Scientist: The target is the DRBM domain of ribonuclease 3 from Borreliella afzelii: DYKSLLQEYVQKKYKISPNYKLDKEIGPDHDKVFCVELYVGEKFISNGKGKSKKEAEMRAAEVALKAMED

The starting minibinder is: SDERSMQKIVSMAVQVVGSGLESGESDAQIVKDVHKSFKELVEEDPGVAALVEKIRSSGKYAPAIQKFIDKVTDEGAGLSVAEIKAFTKAVLA

Modelled complex:
Amino acid sequence: DYKSLLQEYVQKKYKISPNYKLDKEIGPDHDKVFCVELYVGEKFISNGKGKSKKEAEMRAAEVALKAMED
Amino acid sequence: SDERSMQKIVSMAVQVVGSGLESGESDAQIVKDVHKSFKELVEEDPGVAALVEKIRSSGKYAPAIQKFIDKVTDEGAGLSVAEIKAFTKAVLA
Repeated sequence: DYKSLLQEYVQKKYKISPNYKLDKEIGPDHDKVFCVELYVGEKFISNGKGKSKKEAEMRAAEVALKAMED
Repeated sequence: SDERSMQKIVSMAVQVVGSGLESGESDAQIVKDVHKSFKELVEEDPGVAALVEKIRSSGKYAPAIQKFIDKVTDEGAGLSVAEIKAFTKAVLA
């Protein structure tokens, strides 16, 4: 679970927690895309998109973790 | 502000690197994409352009920040994904 892995990574390295904000929802009700912003502290880090808020959050966390881990 | 402009550079780098690695792009392609996105950001945002000039002229920023900005403005020559990641970490620190 990328949300859990990212939380462990940033808490260990920076002593803070990731925070997710719903930015917008796009498209018709039966095919809606959720767009989420990921913050670490007050700093905007990445976006994620998905068919649910949870999926969008997981995508944003994956992007952030992959860009930071060795 | 400089802080806001730096955040725009960091979030661009994170998005491009993270998405590229997620989709299995080569390091070479990721670097090209970062360079392209960086160039577009500098062209579209005067605050970012001004910060880049300040970093390049001052030499007083953290080594990882200085190295990334110098290389990405030099057409990405010699830039590595590891250096882009180091830049991100230095800004977040």

Every structure and outcome here is a computed view of the interface, not a laboratory measurement.

What happens on changing the binder's glutamine 15 to threonine?

Colleague: Gln15, in helix 1, rests against the target's Asn47 and hydrogen-bonds to its backbone. The substitution is predicted to diminish binding greatly, so the starting design remains the running best. The candidate has no reliable placement on the target. Threonine is polar too, but probably too short to reach that backbone.

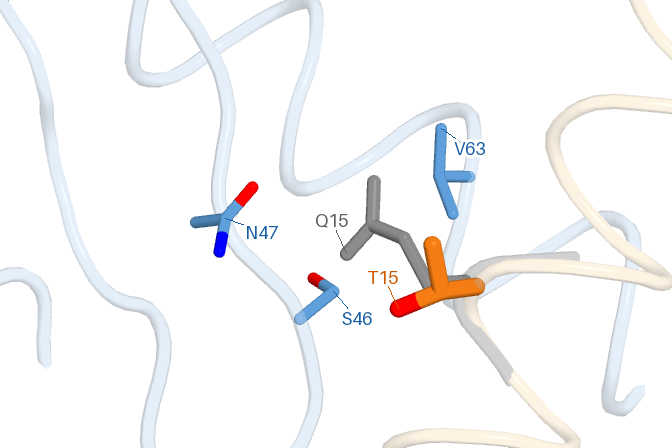
Glutamine 15 to threonine near target Ser46, Asn47 and Val63, with the old side chain gray, the new one orange and target residues blue. These views use one predicted model apiece and draw its polar contacts as dashes; the description keeps to bonds found in a majority of the models.

Scientist: How about valine 14 to isoleucine, in the same helix?

Colleague: Val14 sits against the target's Ile45 and Ala67. Predicted binding is essentially unchanged, and valine stays. Isoleucine touches the same residues, although the binder's Lys89 loses its contacts with target Met68. This hydrophobic patch seems to accept the extra carbon without rewarding it.

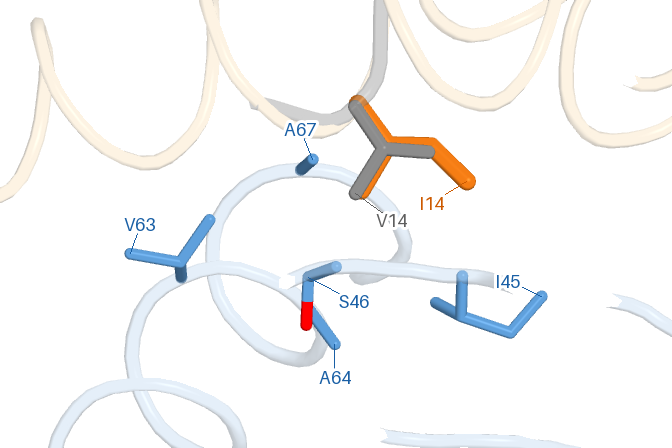
Valine 14 to isoleucine, with target Ile45, Val63, Ala64 and Ala67.

Scientist: What does lysine 89 to arginine do?

Colleague: Lys89, in binder helix 5, lies against target Met68, hydrogen-bonds to its backbone and forms a salt bridge with target Asp70. Arginine is predicted to boost binding, making this candidate the running best. It keeps those interactions and adds a hydrogen bond from its own backbone to target Tyr14, despite the like charge of target Lys13 nearby. The binder's Val14, Thr88 and Leu92 also gain contacts with target Val63, Met68 and Val40, respectively. Arginine's longer reach and broad charged tip may help both helices settle.

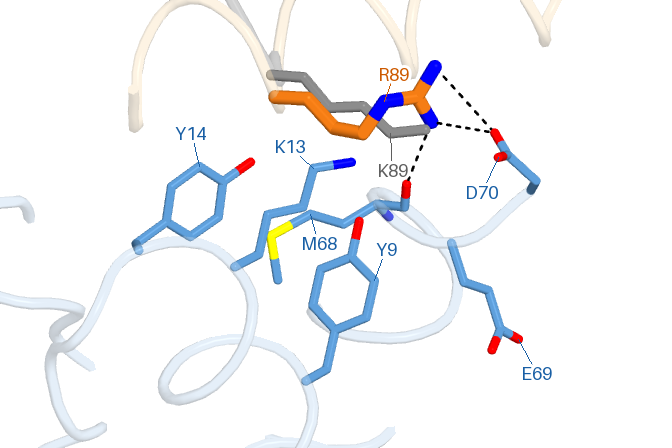
Lysine 89 to arginine, with target Lys13, Tyr14, Met68 and Asp70.

Scientist: With Arg89 in place, what about glutamine 7 to phenylalanine?

Colleague: Gln7, in helix 1, leans on the target's Lys43. This substitution is predicted to diminish binding sharply and is dropped. The ring touches target Lys43 and Ile45, and binder Glu3 gains a salt bridge to that lysine. However, binder Leu92 loses target Ile45, and binder Thr88 loses target Met68. The bulky ring may gain its contact at the expense of helix 5.

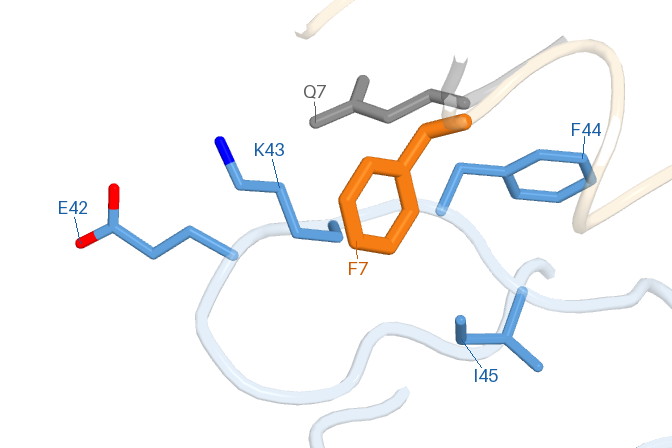
Glutamine 7 to phenylalanine, with target Lys43, Phe44 and Ile45.

Scientist: And leucine 92 to proline?

Colleague: Leu92, in helix 5, nestles among the target's Tyr14, Val40, Ile45 and Met68. Proline is predicted to diminish binding severely, so leucine stays. The new residue only grazes target Lys43, and the binder's Ser11, Val14 and Thr88 lose contacts too. Proline's compact ring probably cannot fill the hydrophobic pocket, and its lack of an amide hydrogen may unsettle the helix end.

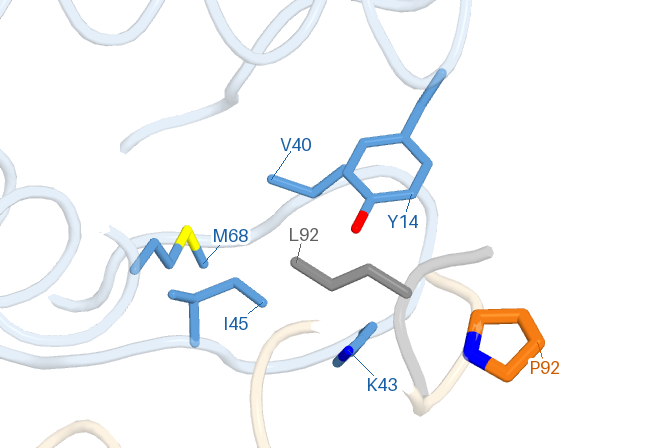
Leucine 92 to proline, with target Tyr14, Val40, Lys43, Ile45 and Met68.

Scientist: How does glutamine 15 to tyrosine fare?

Colleague: In the running best, Gln15 hydrogen-bonds to the backbone of target Asn47. Tyrosine is predicted to diminish binding greatly and is not kept. No trustworthy bound arrangement emerges. Its hydroxyl can form hydrogen bonds, but the rigid ring probably cannot put it where glutamine's amide sits.

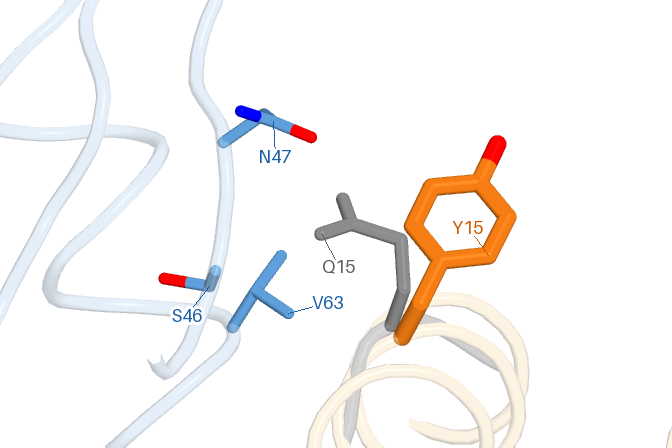
Glutamine 15 to tyrosine, with target Ser46, Asn47 and Val63.

Scientist: What comes of valine 14 to methionine?

Colleague: Val14 now fits among the target's Ile45, Val63, Ala64 and Ala67. The prediction is for much diminished binding, so valine remains. The complex is too uncertain for reading new contacts. Since isoleucine is tolerated in the starting design, the site may suit compact, branched side chains better than a long, flexible one.

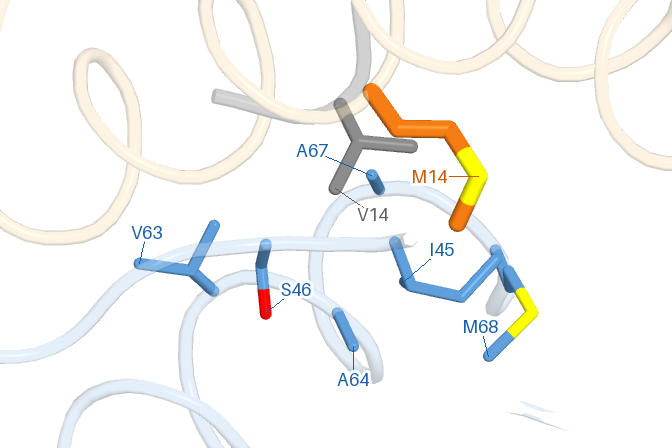
Valine 14 to methionine, with target Ile45, Val63, Ala64 and Ala67.

Scientist: What about arginine 89 to asparagine?

Colleague: Arg89 links the binder to target Tyr14, Met68 and Asp70. Asparagine is predicted to diminish binding steeply, and the running best stands. This candidate cannot be placed with confidence. A shorter, neutral side chain cannot make the salt bridge and may fall short of the Met68 backbone.

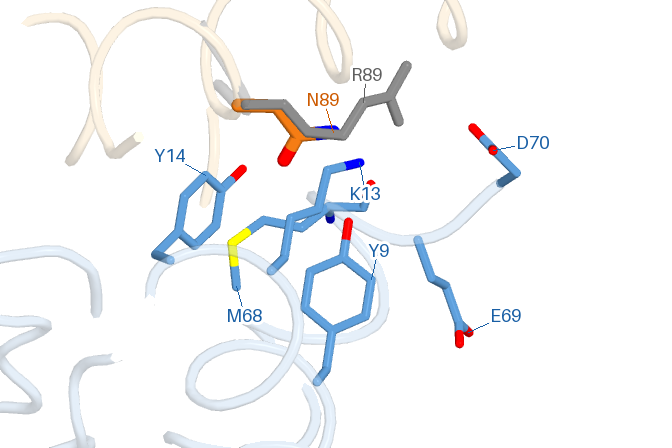
Arginine 89 to asparagine, overlaid on the earlier design's pose, with target Tyr14, Met68 and Asp70.

Scientist: Suppose the substitution is glutamine 7 to glycine?

Colleague: Gln7's partner is still the target's Lys43. Glycine is predicted to diminish binding and is set aside. It just brushes target Phe44. Removing the side chain gives up the packing against Lys43, and glycine's flexibility may also loosen the helix.

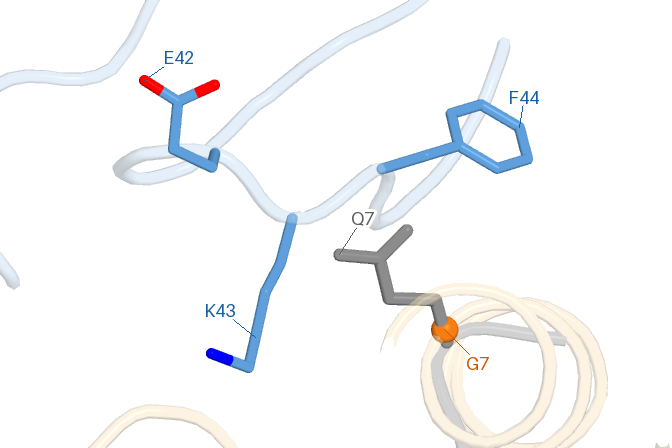
Glutamine 7 to glycine, with target Glu42, Lys43 and Phe44.

Scientist: And arginine 89 to serine?

Colleague: This replaces the residue that hydrogen-bonds to target Tyr14 and Met68 and pairs with target Asp70. Binding is predicted to diminish greatly, so arginine is retained. There is no dependable model of the bound candidate. As with asparagine, polarity alone seems insufficient without length and positive charge.

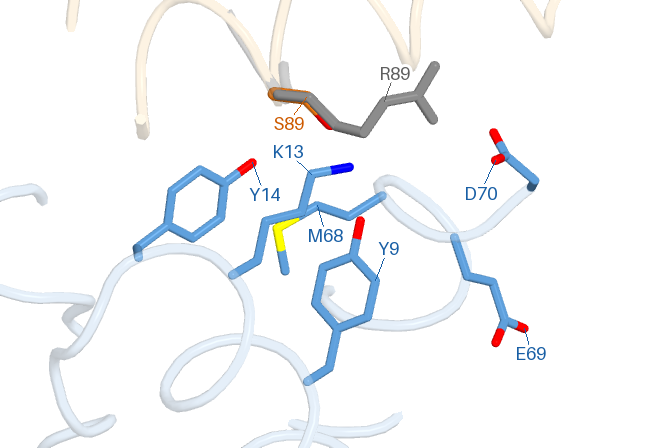
Arginine 89 to serine, overlaid on the earlier design's pose, with target Tyr14, Met68 and Asp70.

Scientist: How does glutamine 7 to threonine compare?

Colleague: Gln7 packs against only Lys43 on the target. Threonine is predicted to boost binding, and it joins Arg89 in the running best. Thr7 keeps that contact and adds target Phe44. Its small, branched side chain plausibly supplies packing that glycine lacks, without the disturbance that accompanies phenylalanine.

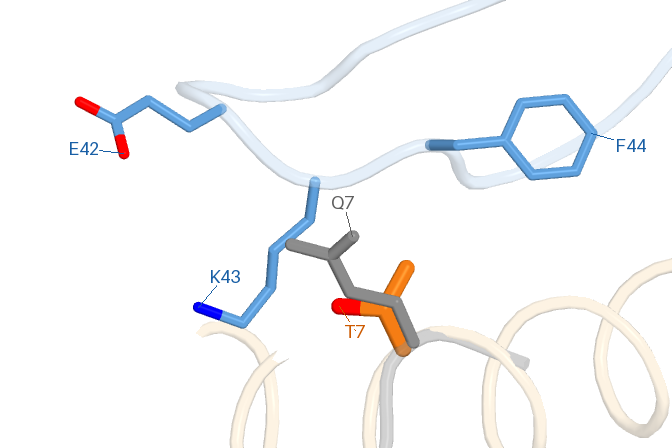
Glutamine 7 to threonine, with target Glu42, Lys43 and Phe44.

Scientist: What happens with leucine 92 to phenylalanine?

Colleague: Leu92 occupies the pocket formed by target Tyr14, Val40, Ile45 and Met68. Predicted binding holds about level, and leucine stays. Phenylalanine keeps those partners and adds target Lys43. Elsewhere, binder Gln15 gains target Ser46, while binder Thr7 loses target Phe44. The pocket apparently accommodates a larger hydrophobic group with no net benefit.

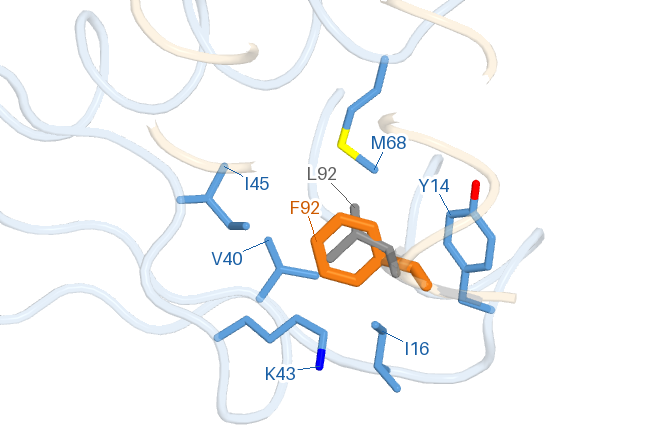
Leucine 92 to phenylalanine, with target Tyr14, Val40, Lys43, Ile45 and Met68.

Scientist: And leucine 92 to glutamine?

Colleague: Leucine has those same, largely nonpolar neighbors in the target pocket. Glutamine is predicted to diminish binding drastically and is discarded. The binder's position becomes uncertain. Glutamine is close to leucine in size, so the likely problem is burying a polar amide where leucine and phenylalanine offer hydrocarbon.

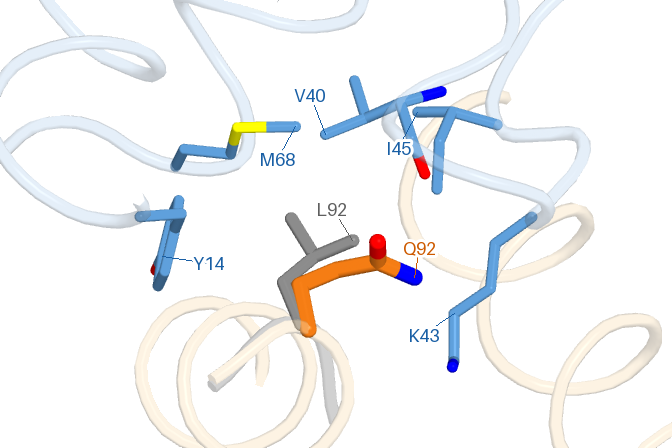
Leucine 92 to glutamine, overlaid on the earlier design's pose, with target Tyr14, Val40, Ile45 and Met68.

Scientist: What does glutamine 15 to phenylalanine give?

Colleague: Gln15 supplies the hydrogen bond to the target's Asn47 backbone. Here the substitution is predicted to diminish binding heavily, leaving the running best as it is. No convincing docked structure results. Phenylalanine's side chain cannot make that bond. Taken with threonine and tyrosine, this suggests a need for both glutamine's flexible reach and its amide.

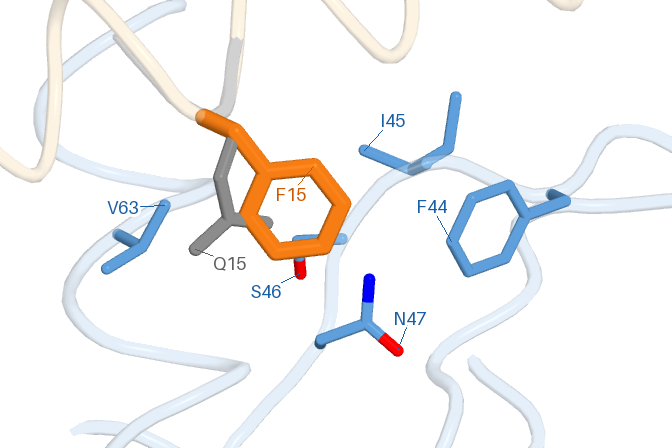
Glutamine 15 to phenylalanine, overlaid on the earlier design's pose, with target Ser46, Asn47 and Val63.

Scientist: What about glutamate 22 to isoleucine?

Colleague: Glu22, in binder helix 1, lies against target Glu62, bringing negative charges together. Isoleucine is predicted to boost binding and is carried forward with Thr7 and Arg89. It touches target Glu62, Val63 and Lys66, while binder Glu3 gains a salt bridge with target Lys43. Relief of repulsion and added nonpolar packing probably both contribute, though this candidate cannot separate them.

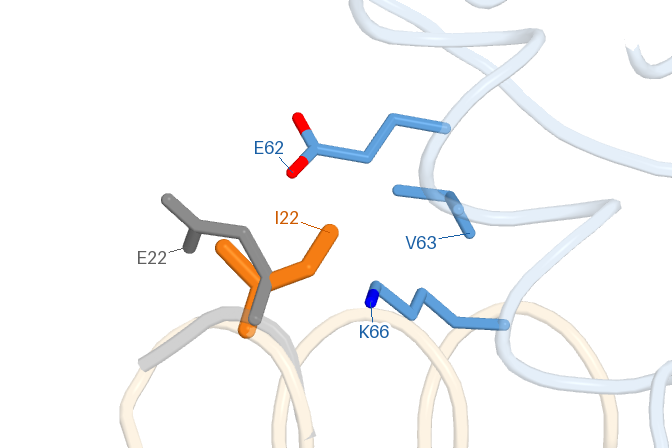
Glutamate 22 to isoleucine, with target Glu62, Val63 and Lys66.

Scientist: From there, how does isoleucine 22 to leucine do?

Colleague: Ile22 rests on the target helix at Glu62, Val63 and Lys66. Leucine is predicted to diminish binding, so isoleucine stays. Leucine touches the same residues, and the contacts therefore don't explain the difference. The position of the side chain's branch may affect the fit.

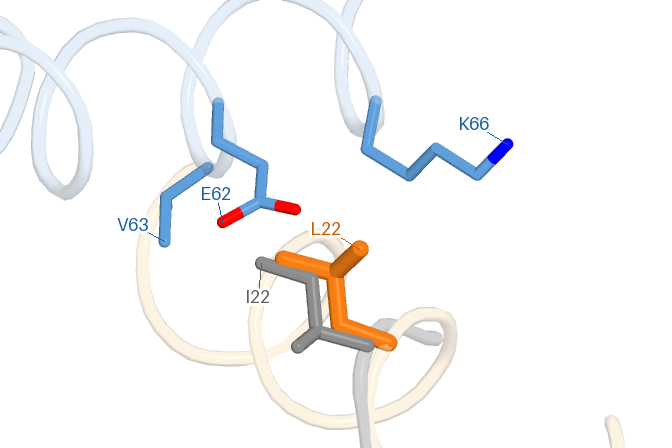
Isoleucine 22 to leucine, with target Glu62, Val63 and Lys66.

Scientist: And serine 19 to glutamate?

Colleague: Ser19, in helix 1, makes only glancing contact with target Val63. With glutamate, the prediction is a boost to binding, and this candidate becomes the running best. Glu19 packs against Val63 and forms a salt bridge with target Arg59. Binder Ile22 also reaches that arginine, while the bridge from binder Glu3 to target Lys43 disappears. The longer, acidic side chain likely takes advantage of a positive charge beyond serine's reach.

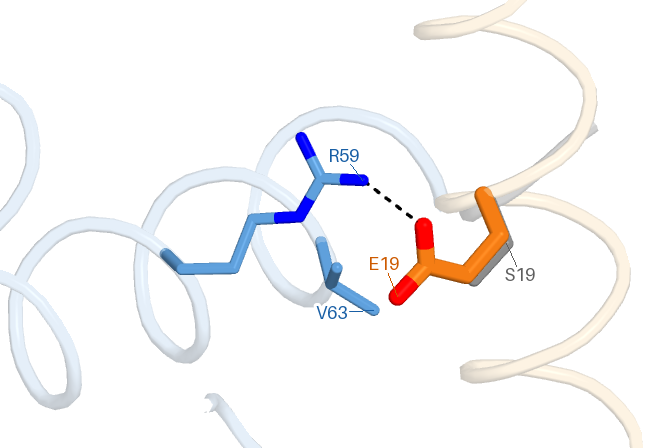
Serine 19 to glutamate, with target Arg59 and Val63.

Scientist: Which candidate is best overall?

Colleague: The one combining glutamine 7 to threonine, serine 19 to glutamate, glutamate 22 to isoleucine and lysine 89 to arginine. Together they are predicted to boost binding greatly over the start, with a confidently modelled interface.

Its sequence is: SDERSMTKIVSMAVQVVGEGLISGESDAQIVKDVHKSFKELVEEDPGVAALVEKIRSSGKYAPAIQKFIDKVTDEGAGLSVAEIKAFTRAVLA

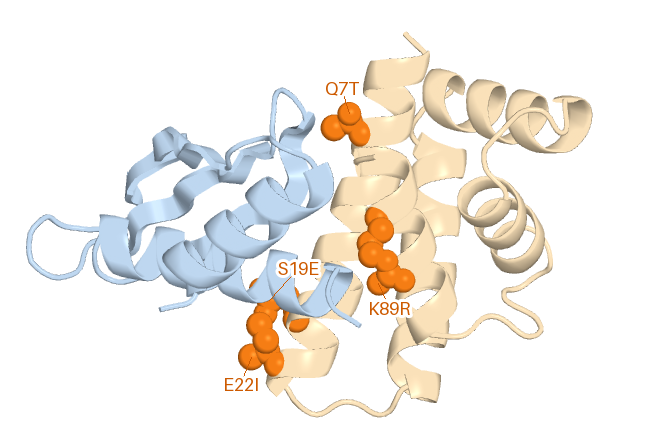
The whole final complex, with the target pale blue, the binder pale orange and side chains that differ from the start as orange spheres.

Scientist: So what does this target want from a binder?

Colleague: The predictions favor hydrophobic packing from binder helices 1 and 5, bordered by well-placed polar groups. Position 14 suits a compact, branched residue, valine or isoleucine, against target Ile45 and Ala67. Position 92 suits leucine or phenylalanine among target Tyr14, Val40, Ile45 and Met68. Threonine is preferred at 7, beside target Lys43 and Phe44, and isoleucine at 22, beside target Glu62 and Val63.

For polar contacts, they favor glutamine at 15 for the target's Asn47 backbone, glutamate at 19 for its Arg59, and arginine at 89 for its Met68 backbone and Asp70. The binder's Ser11, Val17, Leu21, Lys85, Thr88 and Val91 also line the interface, but their preferences are untested.

The predictions disfavor glycine or a bulky ring at 7, methionine at 14, threonine or aromatics at 15, short neutral residues at 89, and proline or glutamine at 92. At 22, they argue against an acid facing target Glu62, and even leucine falls short of isoleucine.